The target is an AbfB domain-containing protein from Streptomyces sp. NRRL S-350.

Target sequence: SPAGDKADATWIVRTGLADSSCLSFESANKPGQFLHHSAFELYLNADNGGGTFAQDATFCPTPGNSGQGSSFRSANYPTKYLRHYAYTAYIASNGGSNSWDSATSWAADTSWLVAQPWS

Starting nanobody, numbered sequentially along the chain: QVQLQESGGGLVQAGGSLRLSCAASERLSKENVSGWFRQGPGKEREFAAAIVPLLRETYYADSVKGRFTISRDNDKNTVYLQMNSLKPDDTAVYYCAAAEEYVWGRYSRESLYEYWGQGTQVTVSS

Predicted starting complex, target first:
């Protein structure tokens, strides 16, 4: 699925597939399918039981980079965070080489407010 | 099937404190959500507080922020609501609620919660 569809989806928060101190996000609409990165873009696919998938689907919560909400750091790419950018979602560094690594608004784009996904 | 039993309600003077307990019949996991809702006389039931252990977060209705504290003791399978600086408007039946799964953004919605206690009365006199 496109990353934009994932930004609008309903998520069940789970313990991280690769690290129980972190989180994974299961789609309520497609049970058994988890948010994971591939080439730094986000996709929704079934857990295949593999270690790479588990690492790609594990995100560690940190205080929001903007000072509000929470940010979600990739477990296997620890300089990259879940980011809503240009109507879709990525894991993104602040100032990296991809277009979605733009430093402009990065702190806000990586800070997610738990109470307000629908408002 | 989880059963929830509230205790600790009663009559208290304005400005006083009260601690509610909610005992769960089954072991609570980190993925569970616990919440407190309340229904005052002639009012709709409303959200008061929630704890989401997986996120290490607690949430409160604006009307109780700074006065109420939700906590959870996993060893005792018990969720608490510490209520300080009580006001007559806090008079209500208080319900403990639980959900096995946390749906992001839904901590204040009754529809998240699958299990409900019978309620305990809190009366705050002026």
């Amino acid at each position: 699925s496109p990353a934009g569809d994932k930004a609008d989806a309903t998520w069940i928060v789970r313990t991280g597939l690769a690290d129980s101190s972190c989180l994974s996000f299961e789609s309520a609409n497609k049970p058994g399918q988890f948010l994971h990165h591939s080439a730094f873009e986000l996709y929704l696919n079934a857990d295949n039981g593999g270690g790479t998938f588990a690492q790609d689907a594990t995100f560690c919560p940190t205080p929001g980079n903007s000072g509000q909400g929470s940010s979600f750091r990739s477990a296997n790419y620890p300089t990259k965070y879940l980011r809503h950018y240009a109507y879709t979602a990525y894991i993104a560094s602040n100032g990296g080489s991809n277009s979605w690594d733009s430093a402009t608004s990065w702190a806000a784009d990586t800070s997610w407010l738990v109470a307000q996904p629908w408002s | 099937q989880v059963q929830l039993q509230e205790s600790g309600g009663g009559l208290v003077q304005a400005g006083g404190s009260l601690r509610l307990s909610c005992a769960a019949s089954e072991r609570l996991s980190k993925e569970n959500v616990s919440g407190w809702f309340r229904q005052g006389p002639g009012k709709e039931r409303e959200f008061a507080a929630a704890i989401v252990p997986l996120l290490r977060e607690t949430y409160y209705a604006d009307s109780v922020k700074g006065r109420f504290t939700i906590s959870r003791d996993n060893d005792k399978n018990t969720v608490y609501l510490q209520m300080n600086s009580l006001k007559p408007d806090d008079t209500a039946v208080y319900y403990c609620a639980a959900a096995e799964e946390y749906v992001w953004g839904r901590y204040s919605r009754e529809s998240l919660y699958e299990y409900w206690g019978q309620g305990t009365q809190v009366t705050v006199s002026s």

Every structure and binding effect described here is inferred by computation rather than observed in an experiment.

## Mutant 1: Leu54 to Ile

The starting nanobody is our first template. Its Leu54, in CDR2, rests against the target's Val13, Arg14, Thr15 and Leu23. Does Leu54 to Ile cost us anything in predicted binding?

Result: No cost; predicted binding holds. Ile reaches the same four residues, suggesting that either branching pattern fits. The template keeps Leu.

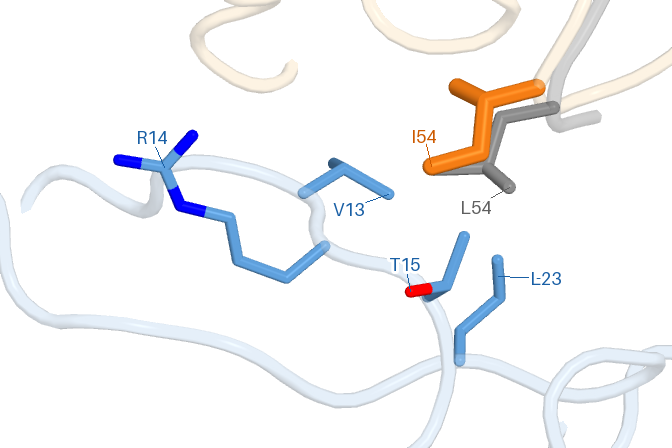
Leu54 to Ile beside target Val13, Arg14, Thr15 and Leu23, with the old side chain gray, the new one orange and target residues blue. Each close-up shows one of several predicted models, with close polar atoms joined by dashes; the text goes by what most predictions agree on, which may be fewer bonds.

## Mutant 2: Gly105 to Thr

Gly105, in the binder's CDR3, grazes the target's Val114 and Ala115. Is Gly105 to Thr worth making?

Result: Probably not; predicted binding falls sharply. No reliable pose emerges. Thr may need room that is unavailable, or resist a backbone shape that glycine allows. Gly stays.

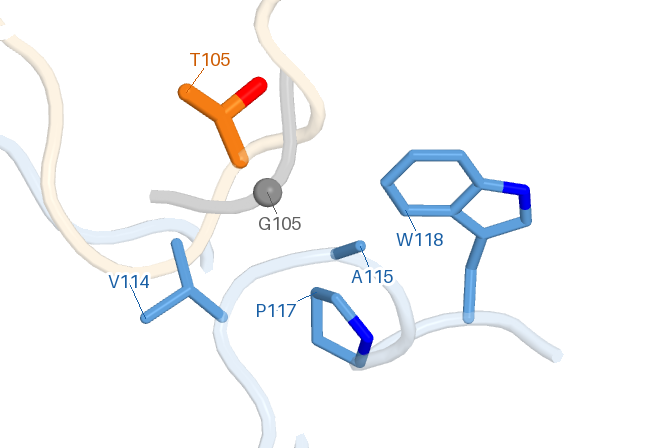
Gly105 to Thr, overlaid on the template's pose near target Val114, Ala115, Pro117 and Trp118.

## Mutant 3: Glu101 to Met, Arg109 to Trp

In CDR3, Glu101 lies against the target's Ile12 and Arg14, forming a salt bridge with the latter, while Arg109 has no lasting target contact. Say we engineer in Glu101 to Met and Arg109 to Trp: gain, loss or no real change?

Result: A large predicted loss. The mutant cannot be placed confidently on the target, and either mutation could be responsible. Neither is kept.

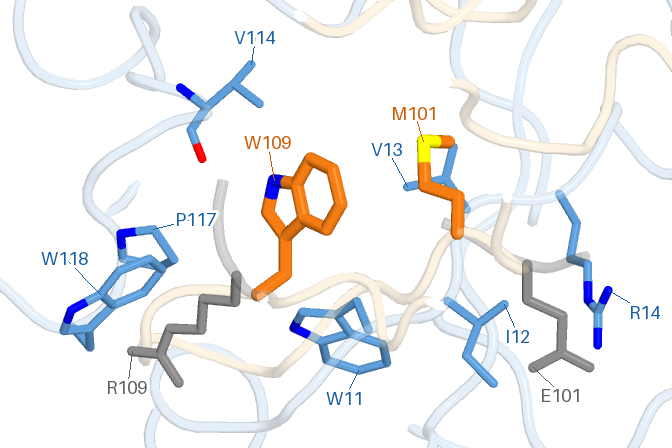
Glu101 to Met and Arg109 to Trp, overlaid on the template's pose with target Ile12, Arg14, Pro117 and Trp118.

## Mutant 4: Glu31 to Asp

Glu31, in CDR1, touches the target's Arg14 and Thr15, with a salt bridge to the first and hydrogen bonds to the second. Does Glu31 to Asp cost us anything?

Result: No, modelled binding is about the same. Asp gives up packing against Thr15, and binder Lys30 loses a hydrogen bond, but the salt bridge and Thr15 hydrogen bonds survive, which probably suffices. Glu stays.

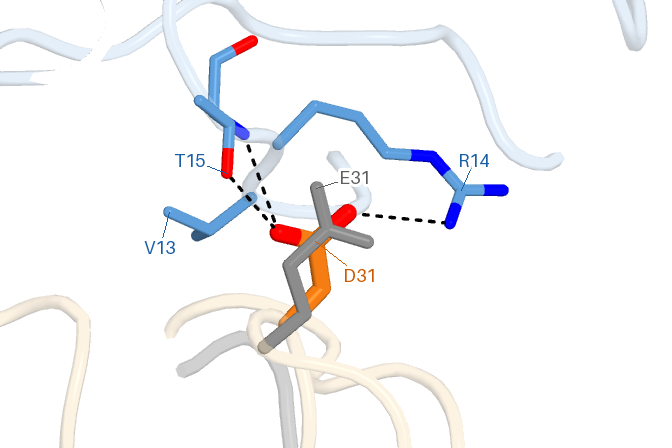
Glu31 to Asp beside target Val13, Arg14 and Thr15.

## Mutant 5: Trp104 to Ile

Trp104, in CDR3, makes a backbone-to-backbone hydrogen bond with the target's Trp11 and packs against its Val13, Phe72 and Val114. Is Trp104 to Ile worth trying?

Result: Probably, yes; a gain in binding is predicted. Ile keeps the backbone bond and nestles among target Trp11, Val13, Phe25, Val114 and Trp118. Binder Leu55, Glu57 and Tyr59 also gain contacts, so the smaller side chain may let CDR2 settle closer. This mutant becomes the template.

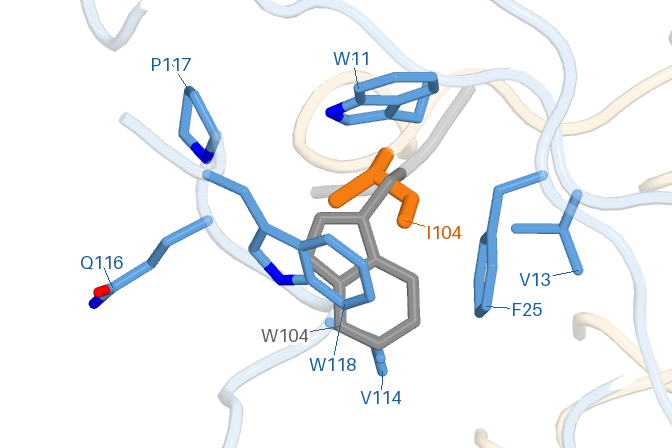
Trp104 to Ile among target Trp11, Val13, Phe25, Val114 and Trp118.

## Mutant 6: Leu55 to Glu

Leu55, in CDR2, now sits against the target's Val13 and Val114. Say we introduce Leu55 to Glu: gain, loss or no real change?

Result: A steep predicted loss, with no dependable pose. Burying a carboxylate against two valines would strip away its water without offering a polar partner, a likely explanation. Leu stays.

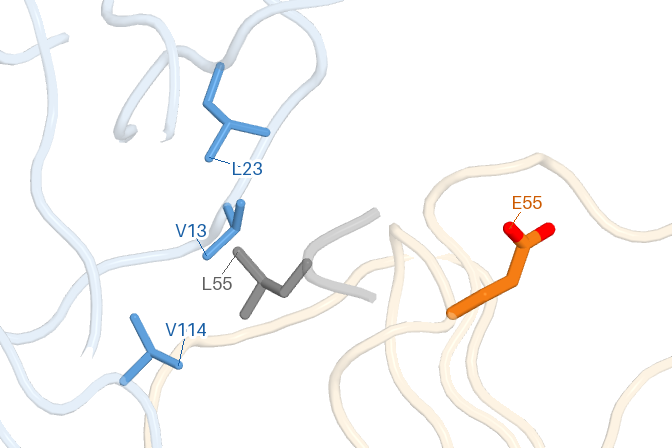
Leu55 to Glu, overlaid on the template's pose near target Val13, Leu23 and Val114.

## Mutant 7: Glu31 to Asn, Leu55 to Ile

Binder Glu31 holds the target's Arg14 and Thr15, while Leu55 covers its Val13 and Val114. Is there a cost to combining Glu31 to Asn with Leu55 to Ile?

Result: Yes, much of the predicted binding is lost. Neutral Asn makes no persistent contact, and Ile retains only Val114. Both the missing salt bridge and the thinner packing could contribute. The template is unchanged.

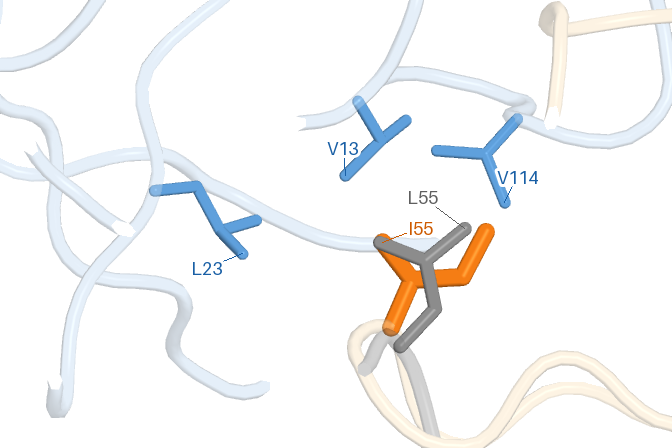
Leu55 to Ile, one of the two mutations, beside target Val13, Leu23 and Val114.

## Mutant 8: Arg106 to Leu

Arg106, in CDR3, only brushes the target's Thr10. Is Arg106 to Leu worthwhile?

Result: Not for binding; no real change is expected. Leu finds no stable partner, so this side chain appears to contribute little directly. The mutation is not carried forward.

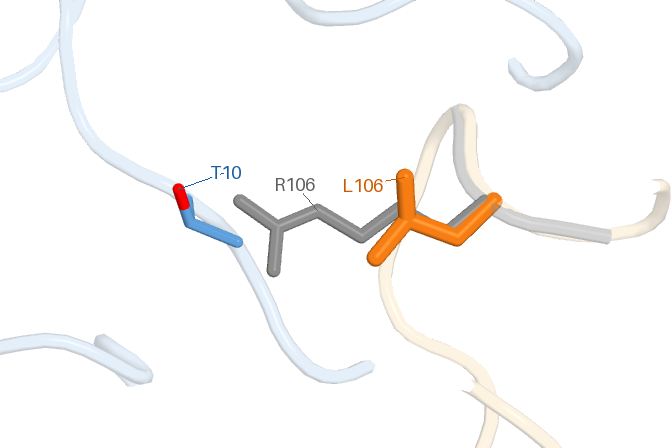
Arg106 to Leu near target Thr10.

## Mutant 9: Glu101 to Arg

Binder Glu101 packs against the target's Ile12 and Arg14 and pairs with Arg14's charge. Say we make Glu101 to Arg: gain, loss or no real change?

Result: A predicted gain. Arg still touches both residues, although it puts a positive charge close to Arg14. The contacts do not explain the improvement, but they suggest that this salt bridge is dispensable and is unlikely by itself to account for mutant 3. This becomes the template.

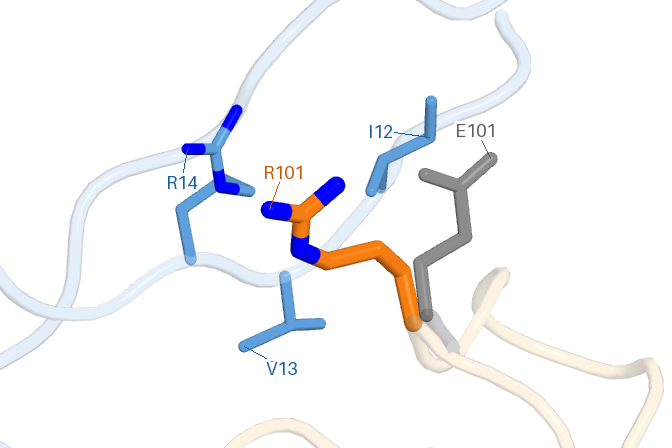
Glu101 to Arg beside target Ile12, Val13 and Arg14.

## Mutant 10: Tyr107 to Leu

Tyr107, in CDR3, leans on the target's Ala115. Does Tyr107 to Leu cost us anything?

Result: Yes, predicted binding drops. Leu only skims Ala115, and contacts elsewhere are both gained and lost. A broad ring may cover this small loop residue better than a branched chain does. Tyr stays.

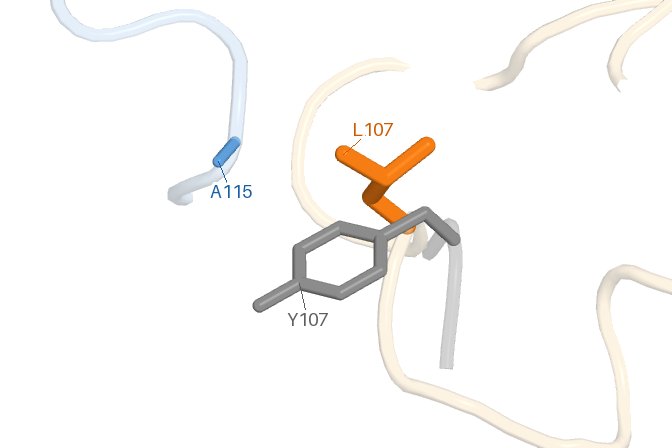
Tyr107 to Leu beside target Ala115.

## Mutant 11: Lys30 to Arg, Ile104 to Trp

Lys30, in CDR1, touches the target's Thr15 and hydrogen-bonds to its Ser20 backbone. Binder Ile104 occupies the hydrophobic patch around target Trp11, Val13 and Val114. Are Lys30 to Arg and Ile104 to Trp worth making together?

Result: Probably not; binding is predicted to fall. Arg keeps the Ser20 bond but leaves Thr15. Trp regains target Phe72, while CDR2 loses contacts with Val114 and Ala115. Mutant 5 makes Trp a suspect, though Arg may contribute. Neither is kept.

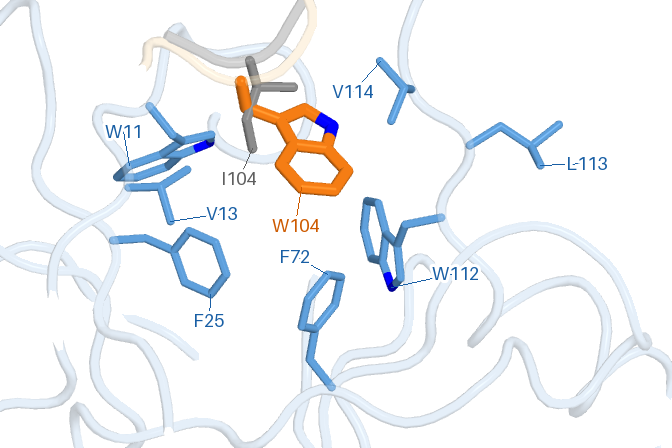
Ile104 to Trp, one of the two mutations, among target Trp11, Val13, Phe25, Phe72 and Val114.

## Mutant 12: Tyr59 to Met

Tyr59, in CDR2, rests on the target's Ala115. Say we engineer in Tyr59 to Met: gain, loss or no real change?

Result: A large predicted loss. Met still touches Ala115, so the contacts offer no explanation. A rigid ring may provide support that a flexible chain cannot. Tyr stays.

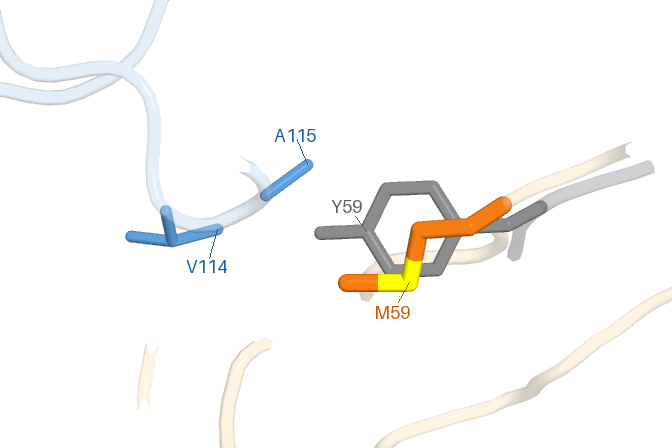
Tyr59 to Met beside target Val114 and Ala115.

## Mutant 13: Leu55 to Ile, Tyr107 to Asp

Binder Leu55 meets the target's Val13 and Val114, and Tyr107 meets its Ala115. Do Leu55 to Ile and Tyr107 to Asp together cost us anything?

Result: Yes, predicted binding falls a long way. The nanobody shifts, Ile touches target Leu23 instead of the valines, and Asp has no steady partner. Losing hydrophobic cover at either position could unseat the binder. Both mutations are dropped.

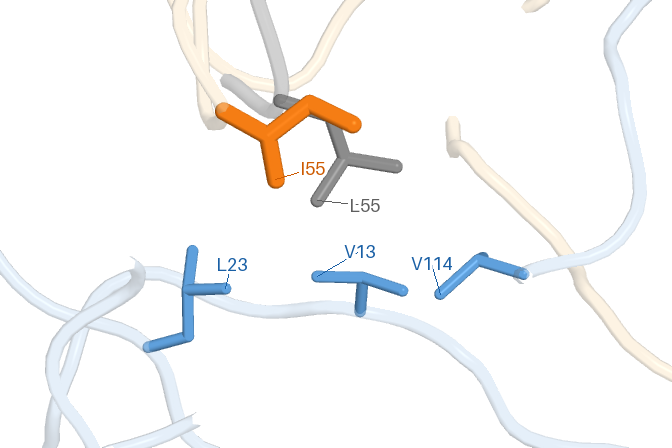
Leu55 to Ile, one of the two mutations, near target Val13, Leu23 and Val114.

## Mutant 14: Tyr59 to Phe, Arg106 to Gly

Binder Tyr59 packs against the target's Ala115, while Arg106 now just reaches its Pro117. Is it worth pairing Tyr59 to Phe with Arg106 to Gly?

Result: Probably, yes; stronger binding is predicted. Phe contacts both Val114 and Ala115, Gly makes no lasting contact, and binder Ile104 lets go of target Phe25. A less polar ring or a more flexible CDR3 could help, but neither mutation is tested alone. Both enter the template.

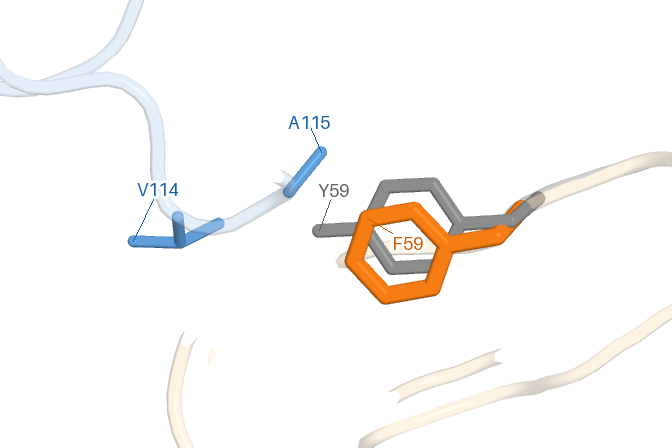
Tyr59 to Phe, one of the two mutations, beside target Val114 and Ala115.

## Mutant 15: Lys30 to Arg, Ile104 to Trp

In this template, Lys30 still contacts the target's Thr15 and Ser20, and Ile104 its Trp11, Val13, Val114 and Trp118. Say we make Lys30 to Arg and Ile104 to Trp here: gain, loss or no real change?

Result: A large predicted loss. Arg again leaves Thr15. Trp reaches target Phe25 and Phe72, but binder Leu55 loses both valines and Tyr102 loses its hydrogen bond to the Val114 backbone. The bulky ring may displace its neighbours, though Arg's share is unknown. The template stands.

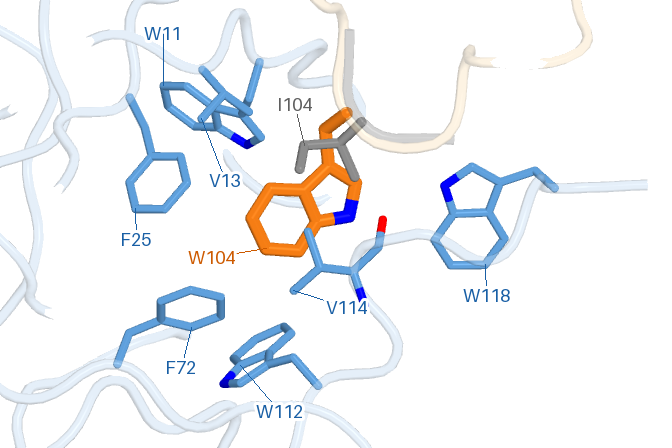
Ile104 to Trp, one of the two mutations, among target Trp11, Val13, Phe25, Phe72, Val114 and Trp118.

## Mutant 16: Leu54 to Val

Binder Leu54 still lies against the target's Val13, Arg14, Thr15 and Leu23. Does Leu54 to Val cost us anything?

Result: No, predicted binding holds about level. Val keeps only Val13 and Thr15, suggesting that the other contacts matter less. Leu stays.

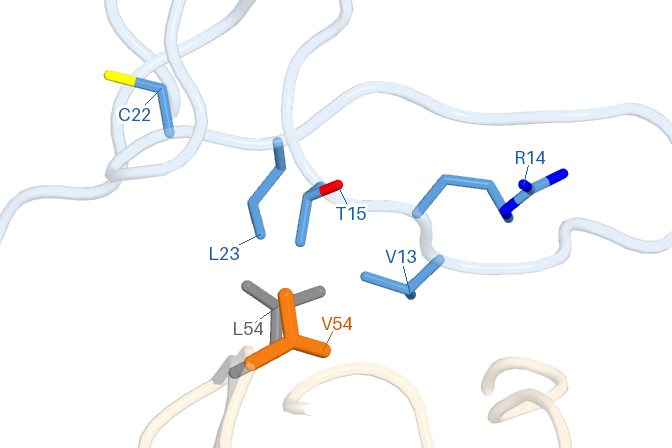
Leu54 to Val beside target Val13, Arg14, Thr15 and Leu23.

## What this target wants from a binder

The best design overall is mutant 14, predicted to bind far better than the starting nanobody, with a confidently modelled interface. It carries Tyr59 to Phe, Glu101 to Arg, Trp104 to Ile and Arg106 to Gly.

Final sequence: QVQLQESGGGLVQAGGSLRLSCAASERLSKENVSGWFRQGPGKEREFAAAIVPLLRETFYADSVKGRFTISRDNDKNTVYLQMNSLKPDDTAVYYCAAAERYVIGGYSRESLYEYWGQGTQVTVSS

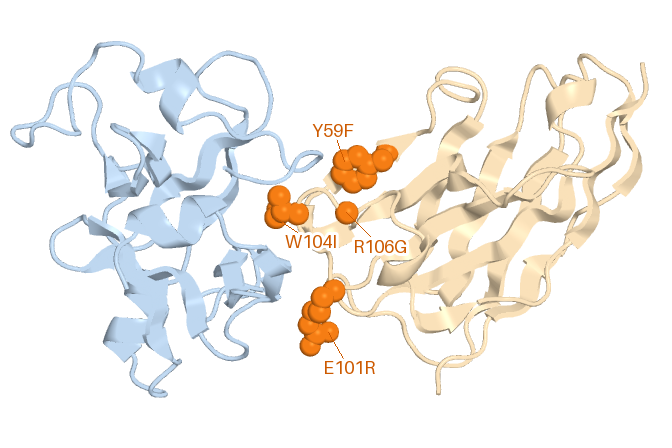
The final complex, with the target pale blue, the binder pale orange and side chains that differ from the start as orange spheres.

The predictions favor a binder that spans the target's Trp11 to Thr15 strand and its Val114 to Trp118 loop. CDR3 fastens onto both through backbone hydrogen bonds: binder Tyr102 to Val13, Ile104 to Trp11 and Gly105 to Val114.

Around these bonds, they favor compact hydrophobic packing from binder Ile104 and Leu55, glycine at 105, and aromatic rings at 59 and 107 over target Ala115. Binder position 31 does well with either acid facing target Arg14 and Thr15, yet 101 prefers Arg to Glu, so charge pairing alone is an unreliable guide. Position 54 accepts Leu, Ile or Val, and 106 appears tolerant.

The predictions argue against Trp at 104, Thr at 105, Glu at 55, Met at 59 and Leu at 107. Arg30, Asn31, Ile55, Met101, Asp107 and Trp109 appear only in double mutants with weaker predicted binding, so they warrant caution without being individually ruled out.